# Side-chain requirements for a nanobody directed at DnaJ

A largely helical protein surface poses an awkward chemical problem when its nonpolar side chains are scattered among glutamines and carboxylates. A binder must cover the nonpolar groups, while repaying any polar group that it removes from water with a hydrogen bond or a complementary charge. The site examined here was of this kind, and belonged to the bacterial molecular chaperone DnaJ, of which the sequence used may represent a single domain.

Target sequence: MSEAKIAQFLALKEAHPQSEMPRWTLATTYAELGRHDEAIAEFQALISMKPDYCVAYLHMGSSLLEADRPEDAIEVLEQARQLAIDQSHTAPRQEAEMLLEQAREELE

Starting nanobody (VHH): DVQLVESGGGLVQPGGSLRLSCAASESISRLIVLAWYRQGPGEQRELVAVIVSTENTNYADSVKGRFTISRDNAKNMVYLLMSNLRPEDTAVYYCNRHPLGPWGQGTQVTVSS

Co-folded model of the target and the binder:
Amino acid sequence: MSEAKIAQFLALKEAHPQSEMPRWTLATTYAELGRHDEAIAEFQALISMKPDYCVAYLHMGSSLLEADRPEDAIEVLEQARQLAIDQSHTAPRQEAEMLLEQAREELE
Amino acid sequence: DVQLVESGGGLVQPGGSLRLSCAASESISRLIVLAWYRQGPGEQRELVAVIVSTENTNYADSVKGRFTISRDNAKNMVYLLMSNLRPEDTAVYYCNRHPLGPWGQGTQVTVSS
């Protein structure tokens, strides 16, 4: 089960607090398990370390939608979309736009 | 779109302190990322400090231990407390929610003896 993986990467995060990799692995693992509040916390830390990290905003937005927080998701996904445009990342832009449409429909 | 207006810049002596303010036109409670950037004479704009909604913060190495970013969601304000200022901190400081722009007018900080 993923609990051993989480424990391993929690230990790596504690040992290397400046490293992005343990936080990325924790964030994606929490998201896969549906532990979206914990995933969001790790993505927030990644964004604070690298504010132009487009993919971190994109995944955080997806977790926010799963956590029934569409207003917050729109903010994060608009950041992802704009970063994807500025960095010429076509696939993340399309994904951000799709998730934005989903988020806006949930508010209607 | 949320408008962010910087203020609080000025002339200060080396070793001095200054607090910059960033006033938002709407609630900032939903804004995930708020950050201060600066651009010195003839230099590229650089990230100075960032705060995320759960109070995750990060700082440029050149300002660590001297600058503190904070946010007050109730007042729709972001702050940058600058201590032990040096001449190399002289720059126009920008508050932004978008790491790659667009940019406002900023507030000038000048550290000169």
């Amino acid at each position: 089960m993923s609990e051993a993986k989480i424990a391993q990467f929690l230990a790596l995060k504690e040992a290397h607090p400046q490293s992005e990799m343990p936080r990325w692995t924790l964030a994606t693992t929490y998201a896969e398990l549906g532990r979206h509040d914990e995933a969001i916390a790790e993505f927030q830390a990644l964004i604070s370390m690298k504010p132009d990290y487009c993919v971190a905003y994109l995944h955080m937005g997806s977790s926010l939608l799963e956590a029934d927080r569409p207003e917050d998701a729109i903010e994060v996904l608009e950041q992802a979309r704009q970063l994807a445009i500025d960095q010429s990342h076509t696939a993340p832009r399309q994904e951000a736009e799709m998730l934005l449409e989903q988020a806006r429909e949930e508010l209607e | 779109d949320v408008q962010l207006v910087e203020s609080g810049g000025g002339l200060v002596q080396p070793g001095g302190s200054l607090r910059l303010s960033c006033a938002a036109s709407e609630s900032i409670s939903r804004l995930i990322v708020l950050a201060w950037y600066r651009q010195g004479p003839g230099e590229q704009r650089e990230l100075v400090a960032v705060i995320v909604s759960t109070e995750n913060t990060n700082y440029a190495d050149s300002v660590k231990g001297r600058f503190t970013i904070s946010r007050d969601n109730a007042k729709n304000m972001v702050y940058l407390l600058m201590s032990n200022l040096r001449p190399e901190d002289t720059a126009v400081y920008y508050c932004n929610r978008h790491p790659l722009g667009p940019w406002g007018q900023g507030t000038q900080v000048t550290v000169s003896s």

Every structure and binding outcome below came from computation, and none from measurement. Residues are numbered sequentially along each chain, not by an antibody convention.

In the starting model, the binder's CDR1 lay against the target's E71, D72, E75 and V76 and reached I47, Y57 and M60. CDR2 covered the target from Q44 to P51, and CDR3 met its P51, E75, Q79, L83 and D86. Each variant was made from, and compared with, the best design up to that point, termed the current lead.

## 1. T54S

T54S was flagged by the prediction as probably far looser than the starting design. Binder T54, in CDR2, had donated or accepted a hydrogen bond with target Q44 and rested against it, whereas the serine variant could not be placed reliably on the target. Since serine retains the hydroxyl, the threonine methyl may have supplied packing or held that hydroxyl in position.

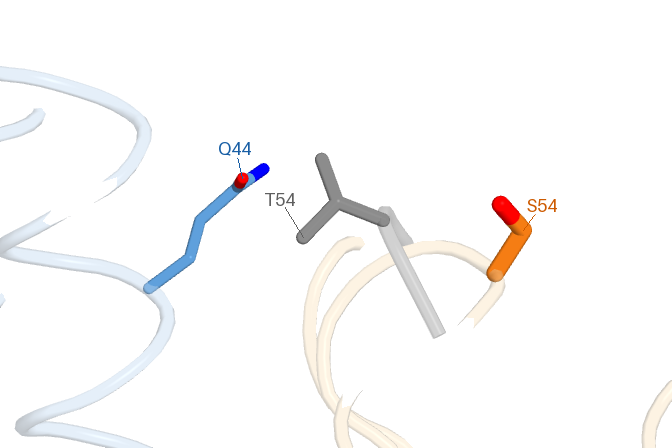
T54S beside target Q44, with the variant laid onto the earlier pose; the old side chain is gray, the new one orange and target residues blue. These views use one predicted model apiece and draw its polar contacts as dashes; only those that persist from model to model count as bonds in the text.

## 2. H98V

According to the prediction, the H98V variant bound better than the starting design. In CDR3, histidine had hydrogen-bonded to target Q79; valine instead lay against target P51, whose nonpolar ring plausibly suited a small aliphatic partner. CDR1 also adjusted. Binder I32 exchanged target M60 for Y57 and Q79, while binder R30 moved to target E75, giving up E71 and its salt bridge with D72. This variant became the current lead.

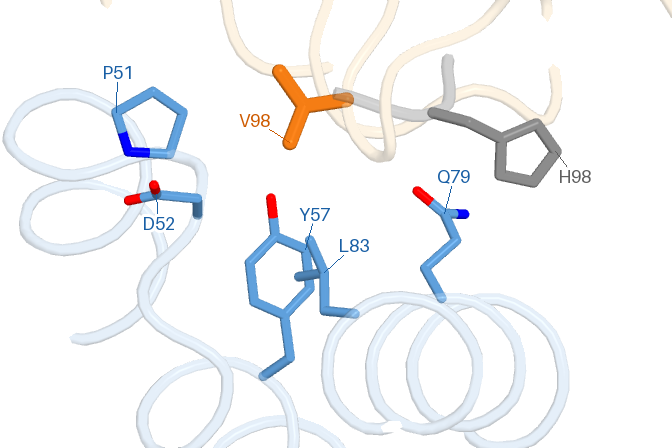
H98V among target P51, D52, Y57, Q79 and L83.

## 3. N56S and N58Q

The computed verdict on N56S with N58Q was greatly reduced binding. These CDR2 asparagines had touched target Q44 and S48, respectively, and no dependable complex emerged once they were replaced. Shortening one polar side chain and lengthening the other may have spoiled the fit along this helix, but their effects could not be separated.

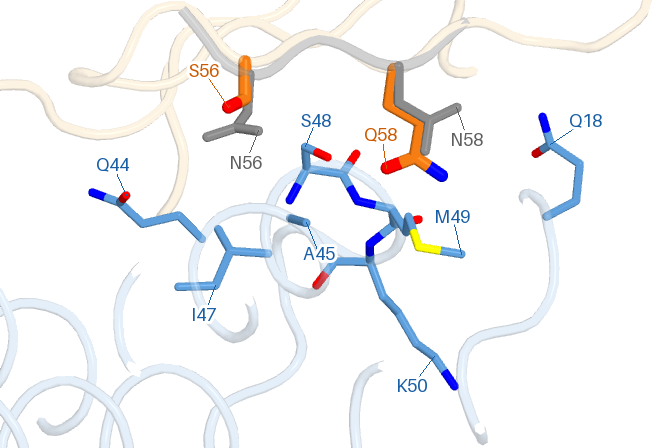
N56S and N58Q laid onto the earlier pose, near target Q44, A45, S48 and M49.

## 4. L31G

After L31G, the binder was predicted to hold the target far more loosely than the current lead did. Binder L31 had only grazed target Q79, so lost contact hardly explained why the variant had no well-defined position. Glycine allows much greater backbone freedom, and may have loosened CDR1 around the neighbouring contact residues.

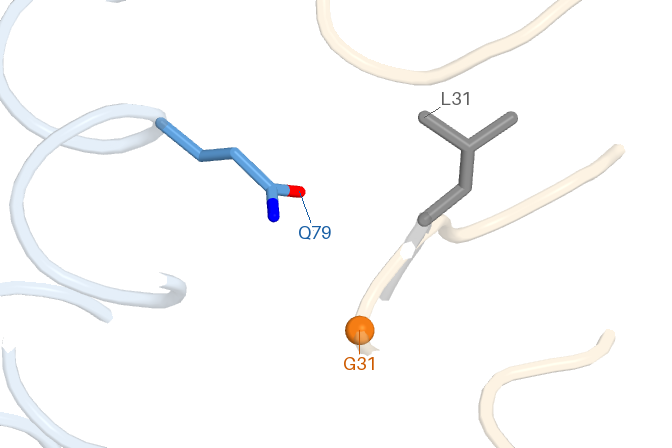
L31G laid onto the earlier pose, beside target Q79.

## 5. V98L and P99S

Once V98L and P99S were in the sequence, the expected affinity was much lower. Binder V98 had covered target P51, and binder P99 had lain across target Q79, Q82 and L83; the variant's binding mode was unresolved. Leucine may have been too long, or serine too small to cover the helix, and neither change could be blamed individually.

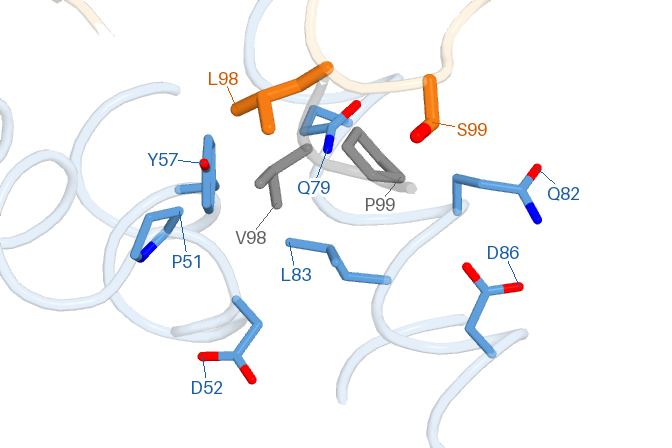
V98L and P99S near target P51, Q79, Q82 and L83.

## 6. V33K

The modelling marked V33K as probably far weaker than the current lead. Binder V33, in CDR1, had been in contact with target P51, and no credible placement was found with lysine. A long, charged side chain was presumably costly to bury where a compact hydrocarbon had met the proline ring.

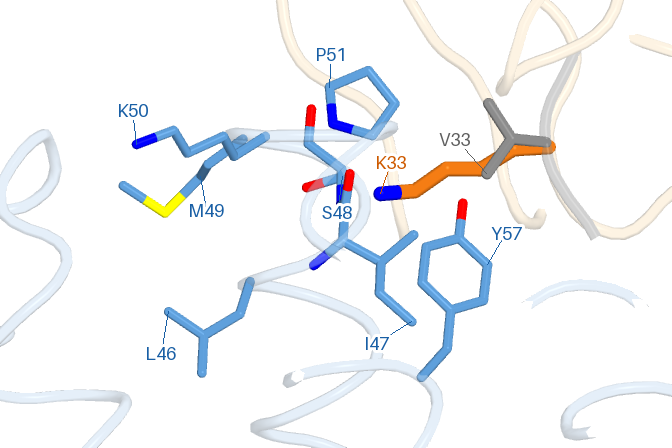
V33K laid onto the earlier pose, near target I47, P51 and Y57.

## 7. V50I

The V50I variant was predicted to bind much worse than the current lead. Binder V50, in CDR2, had fitted against target S48 and P51, but with isoleucine the complex became uncertain. Both residues are nonpolar and β-branched, which suggested that there was no room for even one additional carbon.

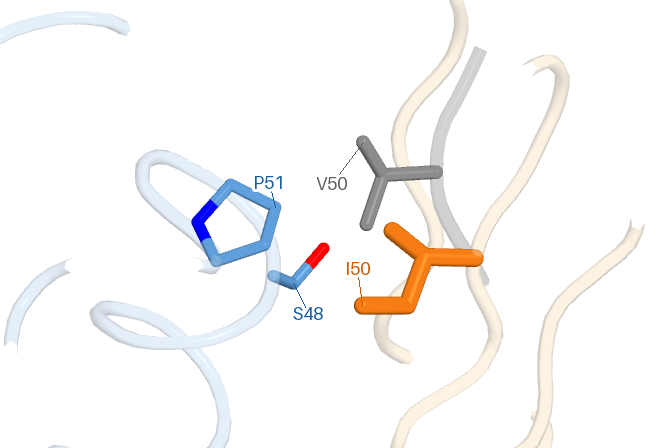
V50I beside target S48 and P51.

## 8. T57L

For T57L, the computed verdict was a large loss of binding. At this CDR2 position, threonine and leucine alike only brushed target S48. Elsewhere, binder N56 gained contact with target A45 and binder I32 lost target Y57. These modest shifts did not account for so large an effect, although removing a β-branched residue might have disturbed the local backbone.

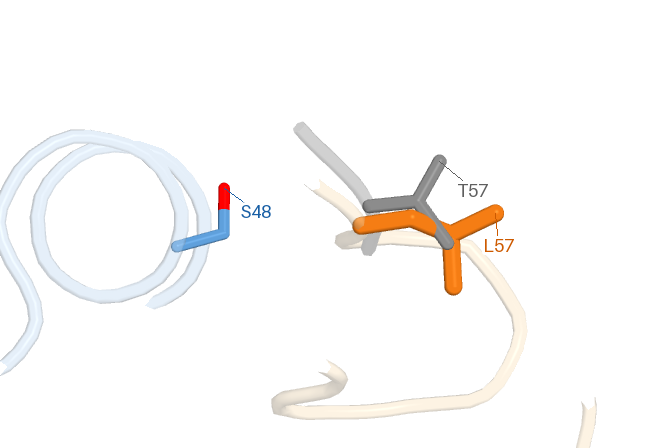
T57L beside target S48.

## 9. S53K and P99I

With S53K and P99I, the modelled hold on the target was far looser than that of the current lead. Binder S53, in CDR2, had made no persistent contact, whereas binder P99 had covered target Q79, Q82 and L83. The variant could not be positioned with any certainty, and the result did not distinguish the added charge in CDR2 from the branched side chain in CDR3.

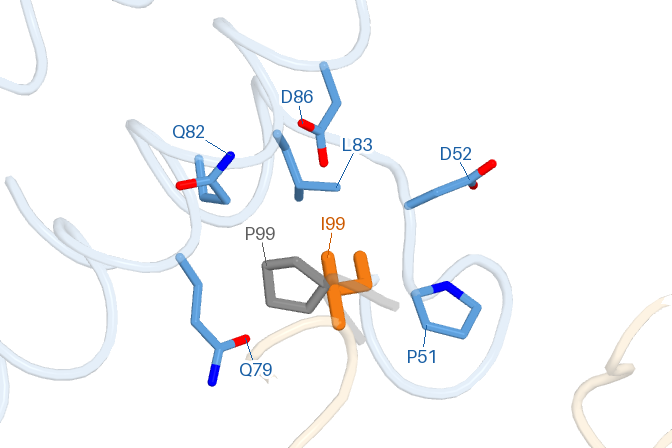
P99I near target Q79, Q82, L83 and D86.

## 10. R30K and L31G

With R30K and L31G in place, affinity was expected to be much lower. In CDR1, binder R30 had rested on target E75 and hydrogen-bonded through its backbone to Q79, which binder L31 lightly touched. No reliable arrangement replaced these contacts. L31G alone had already carried a large predicted penalty, so the result showed only that lysine did not rescue it.

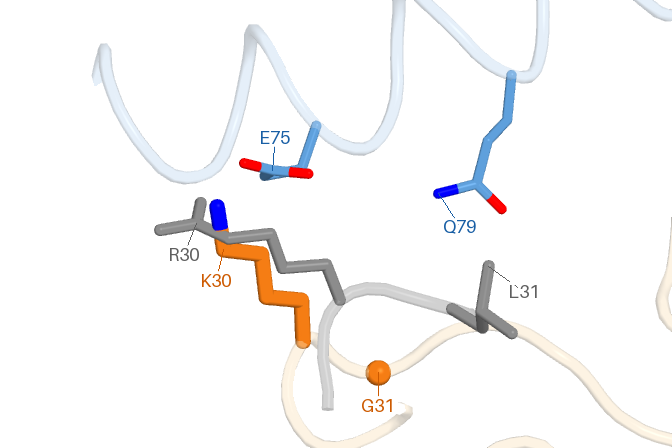
R30K and L31G laid onto the earlier pose, beside target E75 and Q79.

## 11. N58G

N58G was flagged in the calculations as probably far looser than the current lead. Binder N58 had lain against target S48, and without its side chain the nanobody found no settled position. The asparagine apparently helped to seat CDR2 at the end of this target helix, though glycine's flexibility may also have contributed.

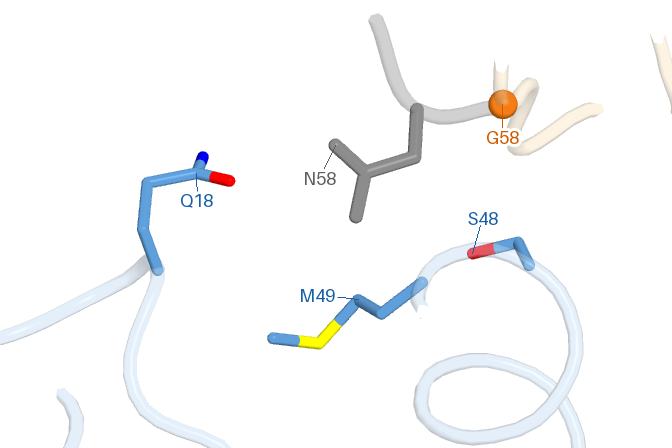
N58G near target Q18, S48 and M49.

## 12. L31T and T57L

According to the prediction, the variant carrying L31T and T57L bound far worse than the current lead. Binder L31 and T57 had made only glancing contact with target Q79 and S48, respectively, and the new complex was poorly defined. Because T57L had been strongly unfavourable by itself, nothing firm could be concluded about threonine at position 31.

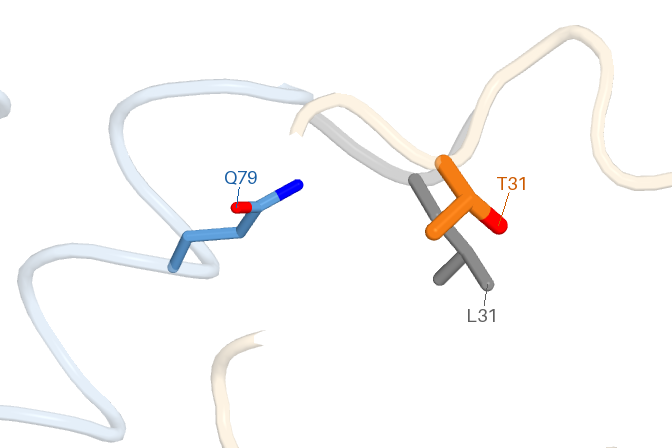
L31T beside target Q79.

## 13. P99R

The predicted verdict on P99R was improved binding. Proline had touched target Q79, Q82 and L83, whereas arginine lay against Q82 alone. The gains appeared elsewhere: binder I32 regained target M60, binder V33 met target Q79, and the backbone of binder R97 hydrogen-bonded to that same glutamine. Releasing the proline ring may have let CDR3 settle, with a long, cationic side chain suiting the polar, acidic surroundings. The variant, retaining H98V, became the current lead.

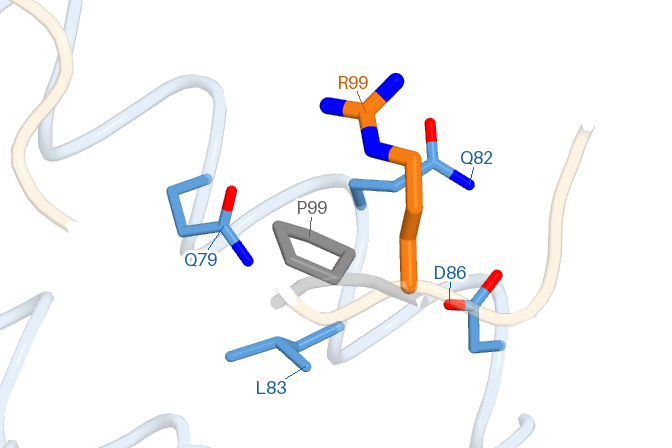
P99R near target Q79, Q82, L83 and D86.

## 14. N58H

After N58H, the binder was expected to hold the target more loosely than the current lead did. Binder N58 had both touched target S48 and hydrogen-bonded to its backbone. Histidine preserved the bond but leaned on target P51 instead. Together with the glycine result, this suggested that the hydrogen bond was insufficient without the close fit of the small amide.

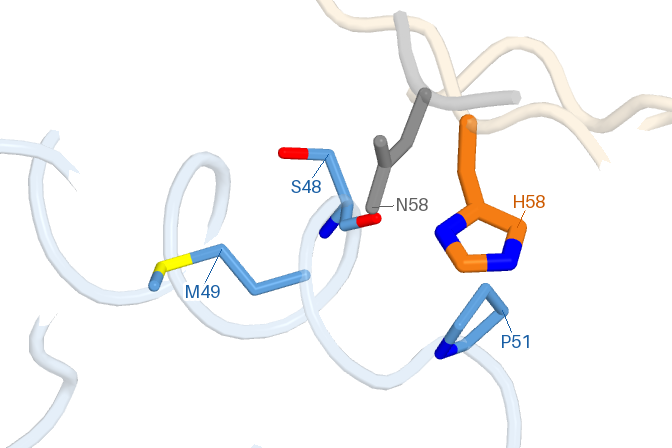
N58H near target S48, M49 and P51.

## 15. L100H

Once L100H was introduced, the predicted affinity was essentially unchanged. In CDR3, both residues lay against target D86 and hydrogen-bonded to it through the binder backbone. An interaction made by the main chain would be expected to tolerate some side-chain variation. The current lead kept its leucine.

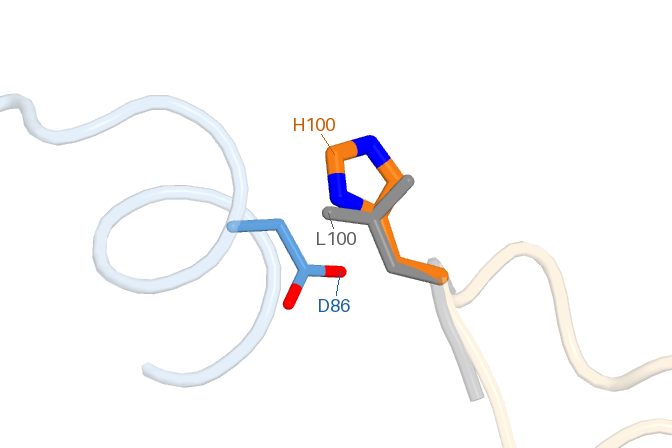
L100H beside target D86.

## 16. V52Y

The prediction marked V52Y as probably far weaker than the current lead. Binder V52, in CDR2, had nestled among target Q44, I47 and S48, and the tyrosine variant yielded no trustworthy complex. A shallow space along the helix probably accommodated valine but not a phenol ring.

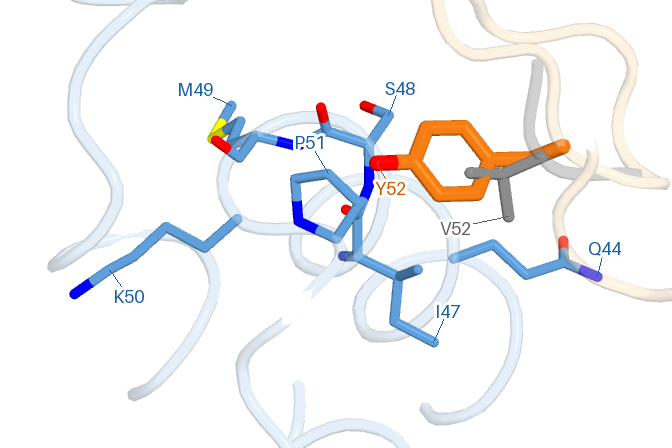
V52Y laid onto the earlier pose, near target Q44, I47, S48 and P51.

## 17. V98F

The V98F variant was computed to bind much worse than the current lead. Phenylalanine kept valine's contact with target P51 and reached Y57 and L83, but the backbone hydrogen bond to target Q79 disappeared. Binder L47, N58 and R99 gained contacts with target P51, M49 and L83, respectively, while binder I32 lost target Y57 and Q79, and binder V50 lost target S48. The ring seemed to add local contact by displacing its neighbours, consistent with the earlier preference for valine over the larger histidine.

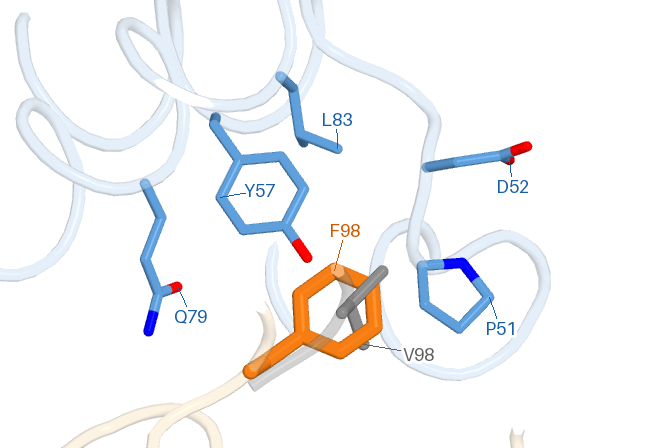
V98F among target P51, D52, Y57, Q79 and L83.

## 18. N56D and L100F

The modelled verdict on N56D with L100F was sharply reduced binding. Binder N56 had rested on target A45, whereas aspartate only skimmed A45 and S48; F100 kept leucine's interactions with target D86. Binder T54 gained contact and a backbone hydrogen bond with target Q44, but binder I32 and V33 lost target Q79, and binder V50 lost target S48. A carboxylate facing an acidic protein was a plausible cause, although neither change was tested alone.

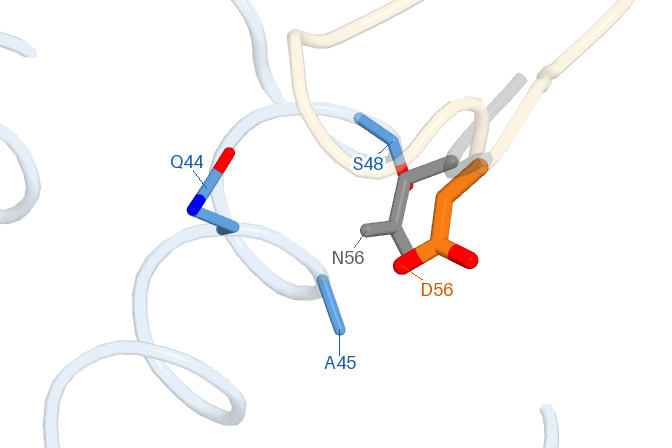
N56D near target Q44, A45 and S48.

## 19. L31V and I32V

After L31V and I32V, the binder was predicted to hold the target more tightly than the current lead did. Binder L31 had grazed target E75, and V31 made no lasting contact. Binder V32 retained target Y57, V76 and Q79 but gave up M60, while framework residue L47 of the binder gained target P51. Smaller side chains may have allowed closer seating without the flexibility of glycine, but the benefit could not be assigned to either change. Both were carried forward.

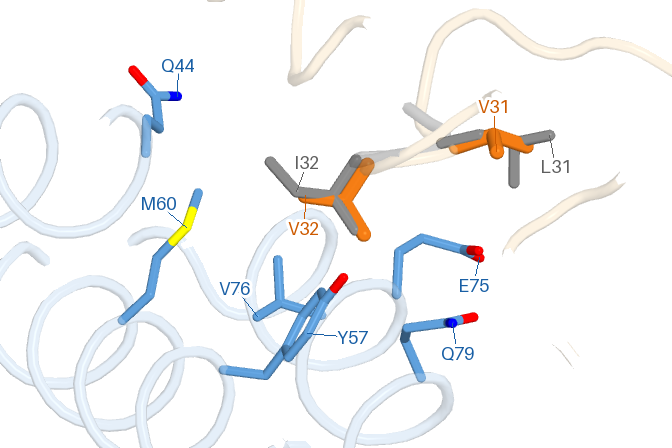
L31V and I32V near target Y57, M60, E75, V76 and Q79.

## The resulting design and the requirements of the site

The best design overall combined L31V, I32V, H98V and P99R. It was predicted to bind far better than the starting nanobody, and its interface was modelled with confidence.

Final sequence: DVQLVESGGGLVQPGGSLRLSCAASESISRVVVLAWYRQGPGEQRELVAVIVSTENTNYADSVKGRFTISRDNAKNMVYLLMSNLRPEDTAVYYCNRVRLGPWGQGTQVTVSS

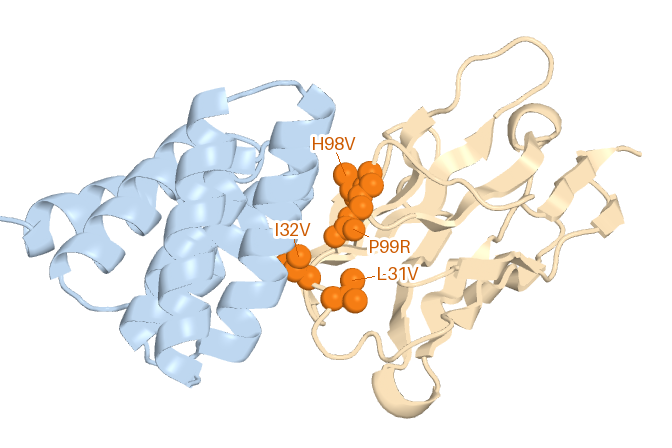
The final complex, with the target pale blue, the binder pale orange and the side chains that differ from the start shown as orange spheres.

The predictions favoured compact aliphatic side chains at the centre of this interface. Binder V32 and V33 covered target Y57 and Q79, with V32 also reaching V76. Binder L47, V50 and V98 gathered around target P51, and binder V52 fitted against target Q44, I47 and S48.

Around this core, the models favoured well-placed polar groups. Target Q79 formed hydrogen bonds with the backbone of binder R97 and V98, and with R99, which also lay along target Q82. Binder R30 formed a salt bridge with target D72, and the backbone at binder position 100 engaged target D86, with leucine or histidine serving about equally. In CDR2, asparagine was preferred at position 58 for the backbone of target S48, binder N56 covered target Q44 and A45, and threonine was best retained at 54 and 57.

The predictions argued against added bulk at binder positions 50, 52 and 98, lysine at 33, and glycine at 31 or 58. Overall, they favoured small nonpolar residues that left the hydrogen bonds to the target's helices undisturbed over larger residues that merely touched more of its surface.